A tyrosine on a helix of the target, a plasmid stabilization protein from Bacteroidota, lay between two CDR loops of the starting nanobody and took a hydrogen bond from one of them.

Target sequence: MEKIIIYLPEVRIYFNDLMDVLFKQEYFGFMDSAEEYVLKIKSFIEENIATFPAKNTPVELQQYGEKYLTYKANEHTSWYIFFSQIEQNYFIKFITNNHTSLAAKLNIDY

Starting nanobody: QVQLQESGGGLVQAGGSLRLSCAASGSIADAYLVGWYRQAPGKQREFVAISLNGLDFYAGSVKGRFTISRDNAKNTVYLQMNSLEPEDTAVYYCNVRIGTGRYWGQGTQVTVSA

Folding the sequences together gives this model.
Amino acid sequence: MEKIIIYLPEVRIYFNDLMDVLFKQEYFGFMDSAEEYVLKIKSFIEENIATFPAKNTPVELQQYGEKYLTYKANEHTSWYIFFSQIEQNYFIKFITNNHTSLAAKLNIDY
Amino acid sequence: QVQLQESGGGLVQAGGSLRLSCAASGSIADAYLVGWYRQAPGKQREFVAISLNGLDFYAGSVKGRFTISRDNAKNTVYLQMNSLEPEDTAVYYCNVRIGTGRYWGQGTQVTVSA
Repeated sequence: MEKIIIYLPEVRIYFNDLMDVLFKQEYFGFMDSAEEYVLKIKSFIEENIATFPAKNTPVELQQYGEKYLTYKANEHTSWYIFFSQIEQNYFIKFITNNHTSLAAKLNIDY
Repeated sequence: QVQLQESGGGLVQAGGSLRLSCAASGSIADAYLVGWYRQAPGKQREFVAISLNGLDFYAGSVKGRFTISRDNAKNTVYLQMNSLEPEDTAVYYCNVRIGTGRYWGQGTQVTVSA
């Protein structure tokens, strides 16, 4: 069974902005390292979106998609990837991290 | 469509402080990236500070001296500039990214005298 992952324009632009900021911060020293960071997020999505149990998006965030994945990039940063699914098509609609006020709405634990 | 207007620039002596404000005509709650750039005479516009979803990044020349922040309730982005140096003299521009849109202000002049 073949899945199709579609990154919406806002997410594609977000990844480009993230790469640019990581490069400007000189954290990696080279654009290739910033690209690798973003590729790890994309690889996580591609490897897990169909099989890993995604969480249900809270009602107040449903505009971003019905489910979301959590990718822990390191000790301090987790990425939240929001998506909608139609059959085997996964539409990646929004991305944010644990440092945002929007992400505080996700920390309502059960 | 969001319009941005900077304020708070002016003339200040070296070692002084200024706080720049960037007022938006509409909501910036959904802006995932807010930033400050500057352009000195005869130079290209350069990055100063960027906040991407709460991850703050600074140019090496301003790190430890400048702080970016925002108040979504006031639709305003701030740049606190401390320990100003003559090399900080430039026109400062704010910038926000909302969805696929990127919006720029008109700029505010900061002049730091020796």

Numbering ran sequentially along each chain, with no antibody scheme. Structures and binding effects all came from computation, not measurement. Each trial made swaps in the parent, the best binder so far.

That tyrosine, the target's Y14, was contacted by binder Y32 in CDR1 and by L52 and N53 in CDR2. Binder I50 and F57 covered the target's V21, while L55 lay against its W79 and H99. In CDR3, binder R97 formed a salt bridge with the target's D17.

The first trial swapped D to L at position 56 and G to K at position 99, and produced far looser predicted binding than the parent. Binder D56 had only grazed the target's Q25, and G99 its E10 and I13. The variant had no reliable pose, and such faint contacts did not explain the loss.

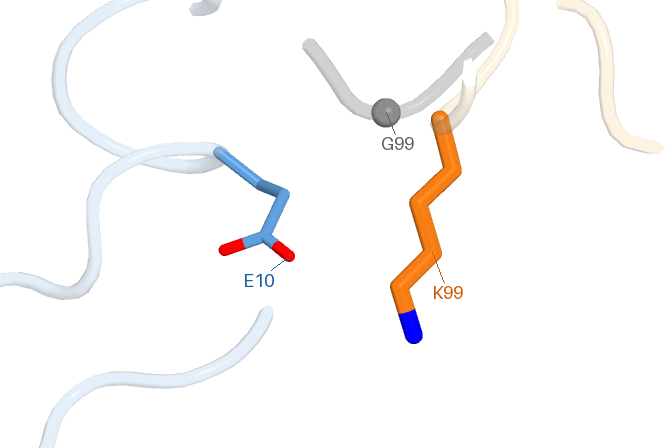
G to K at position 99 beside target E10, with the old side chain gray, the new one orange and target residues blue. Throughout, dashed lines are the polar contacts of just the one model drawn; the description keeps to bonds found in a majority of the models.

With I to E at position 50 and T to I at position 100, the variant behaved as an improved binder in the model. Binder E50 still lay against the target's V21 and added a salt bridge to K24, which also gained a hydrogen bond from framework Y37. Binder I100 kept the threonine's contacts with target P9, E10 and I13, with a more hydrophobic side chain. Either swap could have helped, and both were carried forward.

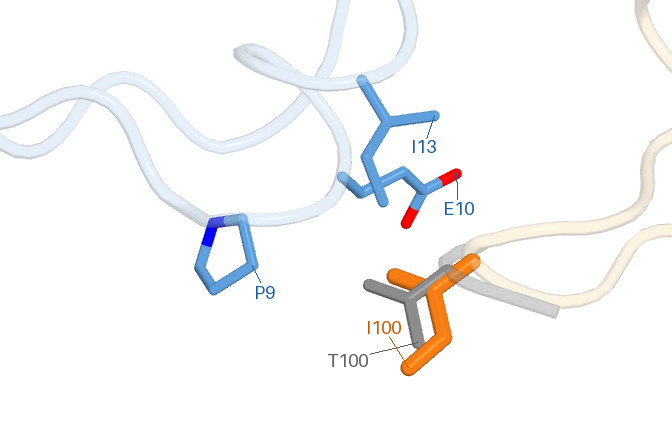
T to I at position 100, with target P9, E10 and I13.

In the variant with E to Y at position 50 and Y to N at position 58, the predicted interaction was weakened. Binder Y50 covered the target's V21, but the salt bridge and Y37's hydrogen bond to target K24 disappeared. A new backbone hydrogen bond between binder N58 and target Q25 apparently did not compensate.

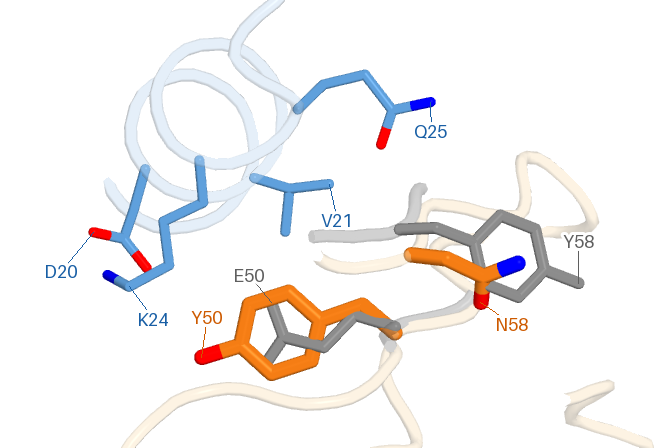
E to Y at position 50 and Y to N at position 58, with target D20, V21, K24 and Q25.

Swapping F to H at position 57 and R to Y at position 97 produced looser computed binding. Binder H57 left the target's hydrophobic V21 and L22 and hydrogen-bonded to the backbone of K24. Binder Y97 touched target D17 but could not pair with its charge, a role that binder R102 took over. Binder L33, Y37 and F47 also lost contacts.

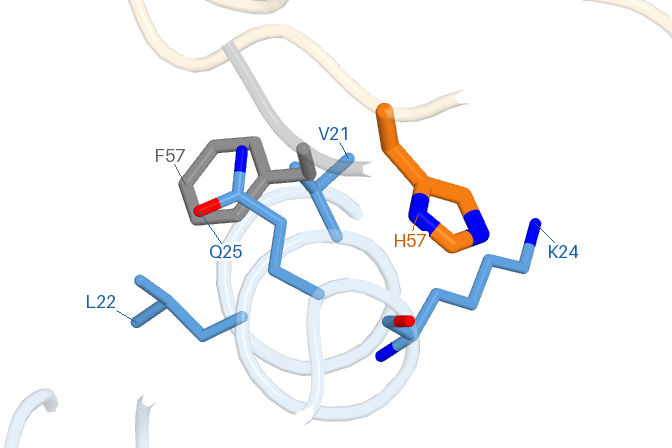
F to H at position 57, with target V21, L22, K24 and Q25.

The variant with Y to V at position 32 and Y to Q at position 58 was predicted to be a compromised binder. Binder V32 still touched the target's Y14 but, being short and without a hydroxyl, lost the hydrogen bond to D17. That may have outweighed the backbone hydrogen bond gained between binder Q58 and target Q25.

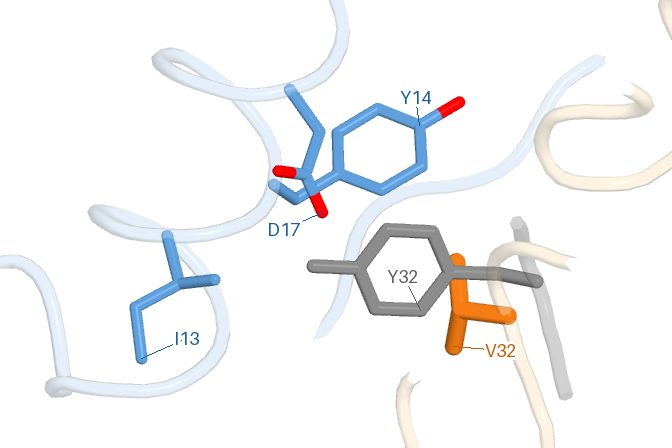
Y to V at position 32, with target I13, Y14 and D17.

With L to W at position 33 and E to F at position 50, the modelled interaction was greatly weakened. No dependable pose emerged. Phenylalanine could not keep the salt bridge to the target's K24, and tryptophan may have been too bulky where leucine had rested on target D17.

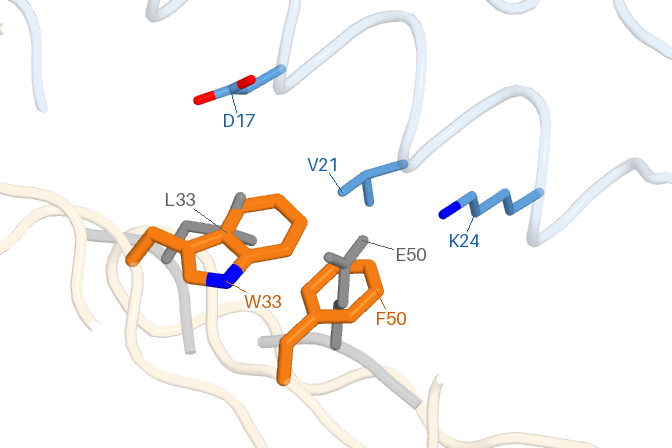
E to F at position 50 and L to W at position 33, with target D17, V21 and K24.

Swapping Y to K at position 32 and L to R at position 55 produced roughly equivalent predicted binding. The pose differed, however. Binder K32 now met the target's E35, while R55 left W79 and H99 to touch L39, hydrogen-bond to S43 and form a salt bridge with E47. The result therefore said little about these charges at the original site, and the parent stayed.

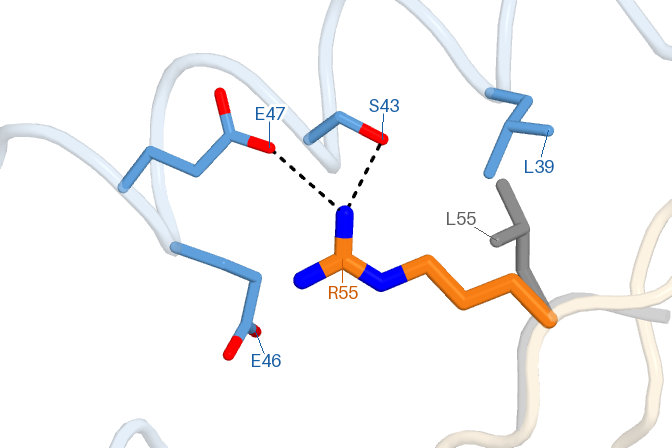
L to R at position 55, with the old binder laid onto the new pose beside target L39, S43, E46 and E47.

With D to G at position 30 and N to D at position 53, the variant behaved as a greatly improved binder in the model. Binder D53 kept the asparagine's contacts with target Y14, N97 and T100 and added a hydrogen bond to T96, plausibly because a carboxylate is a strong acceptor. Binder Y58 gained a backbone hydrogen bond to target Q25. Position 30 made no steady contact before or after, though glycine might have changed the loop's shape. Neither swap was tested alone, and both entered the parent.

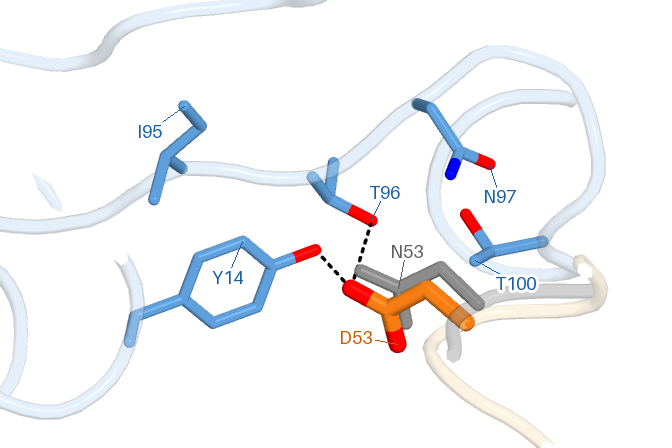
N to D at position 53, with target Y14, I95, T96, N97 and T100.

In the variant with E to I at position 50 and D to S at position 53, the predicted interaction was weakened. Binder I50 touched the target's V21 but offered K24 no charge. The smaller S53 kept hydrogen bonds to target Y14 and N97 but no longer reached T96 or T100.

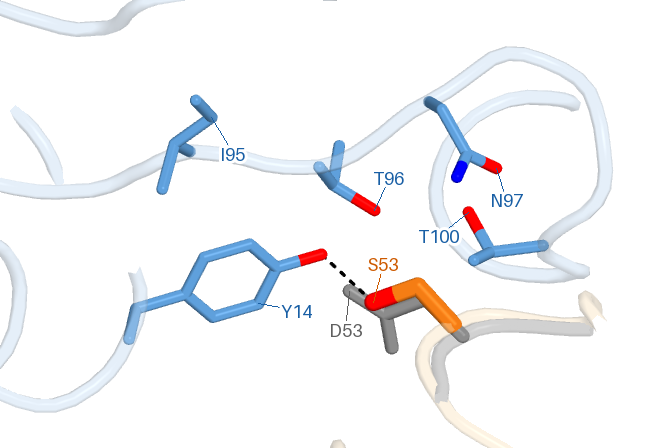
D to S at position 53, with target Y14, I95, T96, N97 and T100.

Swapping E to I at position 50 and D to N at position 53 produced far looser computed binding. The salt bridge to the target's K24 was again lost, yet binder N53 made all the aspartate's contacts, including the bond to target T96. That bond alone thus seemed insufficient, and the contacts did not explain why asparagine fared worse than serine.

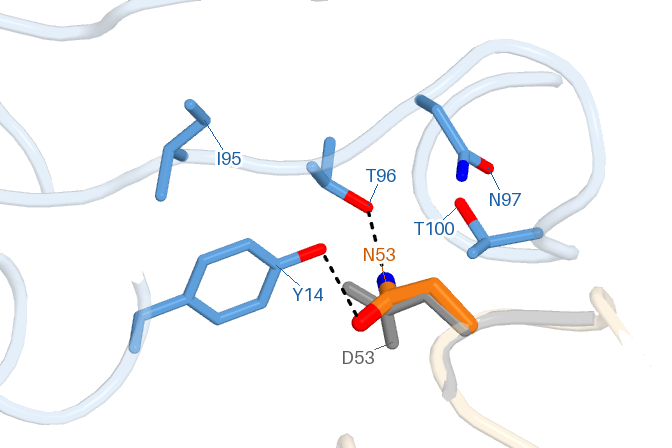
D to N at position 53, with target Y14, I95, T96, N97 and T100.

The variant with E to Q at position 50 and R to N at position 97 was modelled as a compromised binder. Binder Q50, similar to glutamate in size but neutral, only brushed the target's V21 and K24. Binder N97 hydrogen-bonded to target D17 but gave up I13. Although binder R102 supplied a replacement salt bridge, the result suggested that at least one of the original charges mattered.

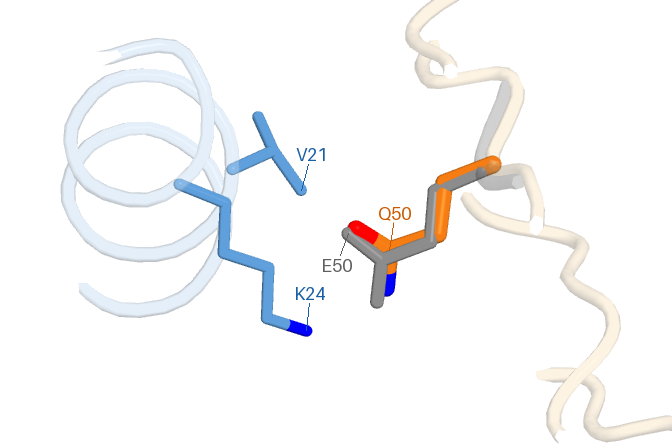
E to Q at position 50, with target V21 and K24.

With L to N at position 33 and L to Y at position 52, the predicted interaction was greatly weakened. Binder N33 all but lost the target's D17. Binder Y52 kept the leucine's contacts, reached target W79 and hydrogen-bonded to the backbone of Y14. The added contacts did not account for the loss, which may have reflected crowding by the ring or poorer packing at position 33.

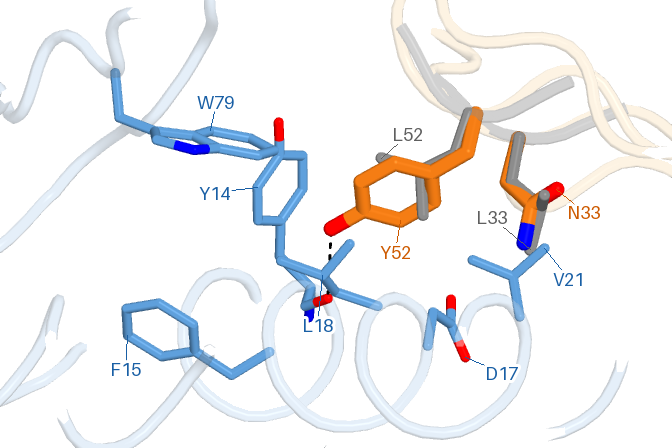
L to Y at position 52 and L to N at position 33, with target Y14, D17, L18, V21 and W79.

Swapping L to Y at position 55 and R to L at position 97 produced far looser modelled binding. There was no trustworthy pose to inspect. Leucine could not form the salt bridge to the target's D17, and tyrosine may have fitted poorly against its W79 and H99.

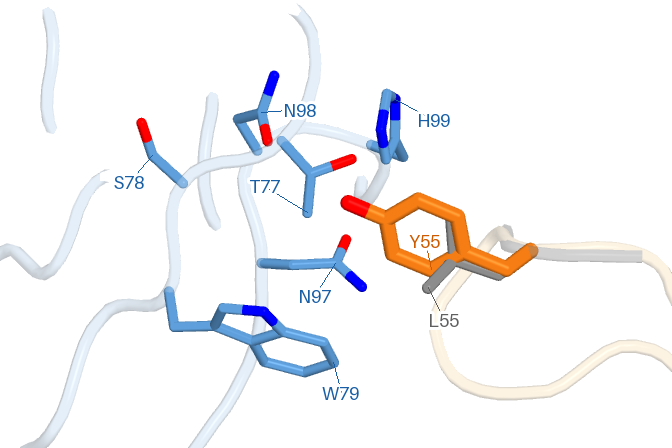
L to Y at position 55, with the variant laid onto the parent's pose near target T77, W79, N97 and H99.

With E to I at position 50 and I to V at position 100, the variant behaved as a badly compromised binder in the prediction. It took a different pose, with binder I50 on the target's F23 and V100 lacking any steady contact. Losing the salt bridge to target K24 while trimming the side chain on I13 may have destabilized the original arrangement.

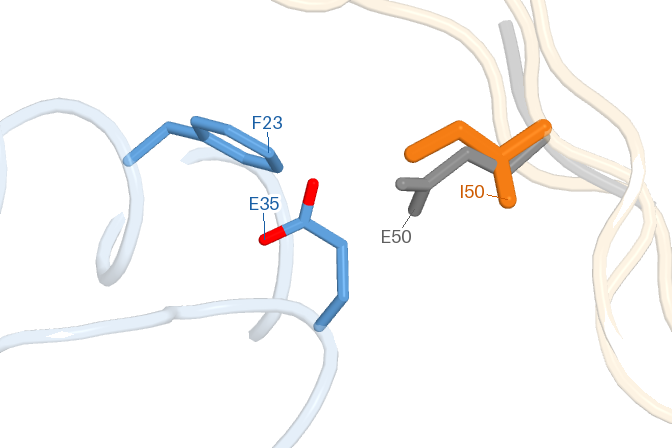
E to I at position 50, with the old binder laid onto the new pose beside target F23 and E35.

In the variant with Y to N at position 32 and D to M at position 53, the computed interaction was greatly weakened. Its pose was uncertain. Both replaced residues had rested on the target's Y14. Asparagine lacked the tyrosine's reach, and methionine was a poor partner for the hydroxyls of target Y14 and T96.

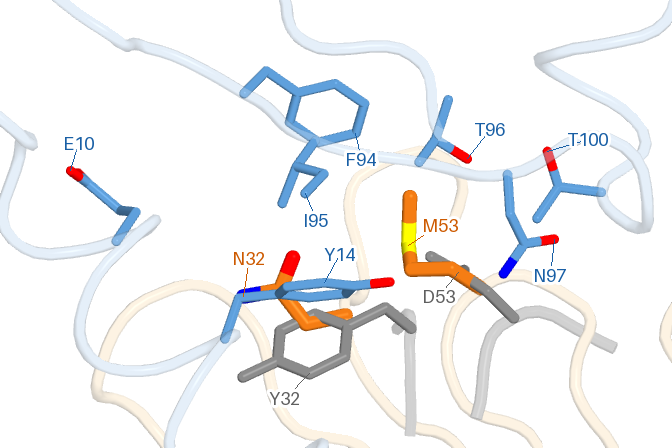
D to M at position 53 and Y to N at position 32, with target Y14, T96, N97 and T100.

Swapping F to L at position 57 and G to F at position 99 produced looser predicted binding. Binder L57 kept the target's V21 and Q25 but fell short of L22, and F99 merely skimmed target E10. Binder E50, D53 and L55 also shed contacts, suggesting a poorer fit across CDR2.

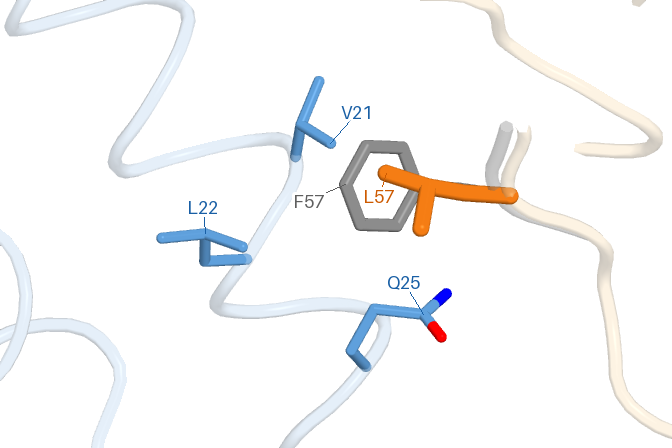
F to L at position 57, with target V21, L22 and Q25.

The variant with L to D at position 52 and F to Q at position 57 was predicted to be a severely compromised binder. It settled into no convincing pose. Polar side chains probably suited the target's L18, V21 and L22 badly, and binder D52 would have faced the like charge of target D17.

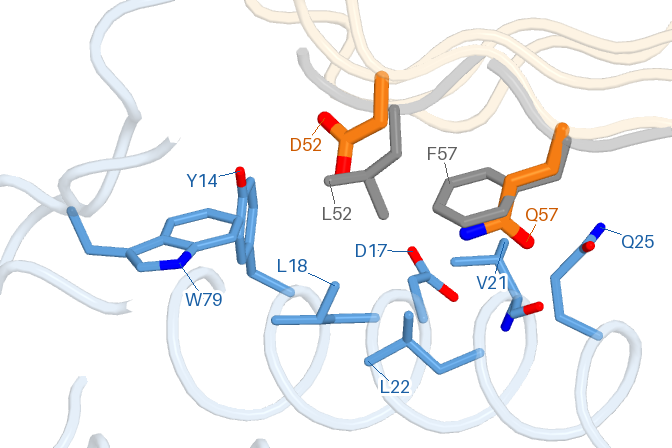
L to D at position 52 and F to Q at position 57, with the variant laid onto the parent's pose near target D17, L18, V21 and L22.

With F to H at position 57 and R to T at position 97, the modelled interaction was greatly weakened. Binder H57 again left the target's V21 and L22, and T97 hardly reached target D17. Binder R102 bridged to that aspartate instead, but E50, L55 and Y58 all lost contacts.

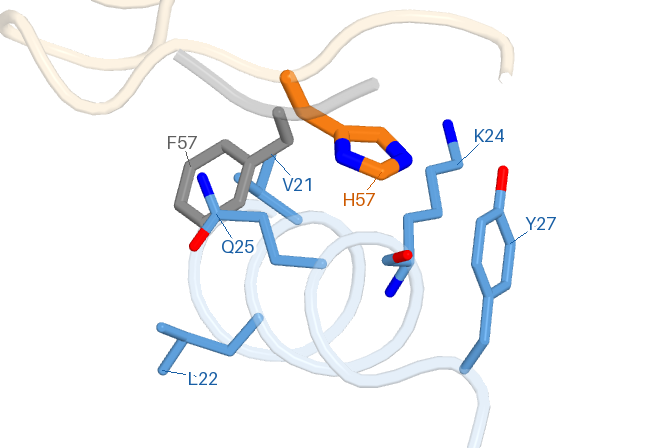
F to H at position 57, with target V21, L22, K24 and Q25.

The best design came from the eighth trial and carried G30, E50, D53 and I100. It had a confidently modelled interface and was predicted to bind far better than the start.

Final nanobody: QVQLQESGGGLVQAGGSLRLSCAASGSIAGAYLVGWYRQAPGKQREFVAESLDGLDFYAGSVKGRFTISRDNAKNTVYLQMNSLEPEDTAVYYCNVRIGIGRYWGQGTQVTVSA

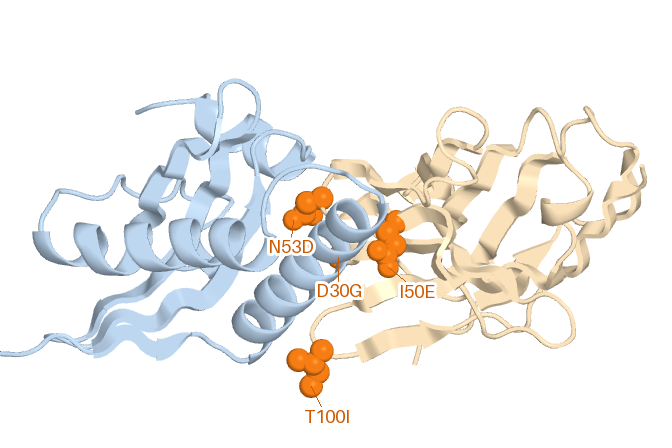
The final complex, with the target pale blue, the binder pale orange and side chains that differ from the start as orange spheres.

Because swaps came in pairs, each position's role remained an inference. The predictions favored a hydrophobic core of binder L52 and F57 over the target's L18, V21 and L22, flanked by L55 on target W79 and H99, L33 on target D17 and I100 on target I13. Around that core they favored matched polar groups: glutamate at binder position 50 for target K24, aspartate at 53 for target Y14 and T96, and both arginine at 97 and tyrosine at 32 for target D17. They disfavored variants that removed those charges, made the core polar, shortened the side chain at 32 or 57, or put aromatic rings at 33, 52 or 55.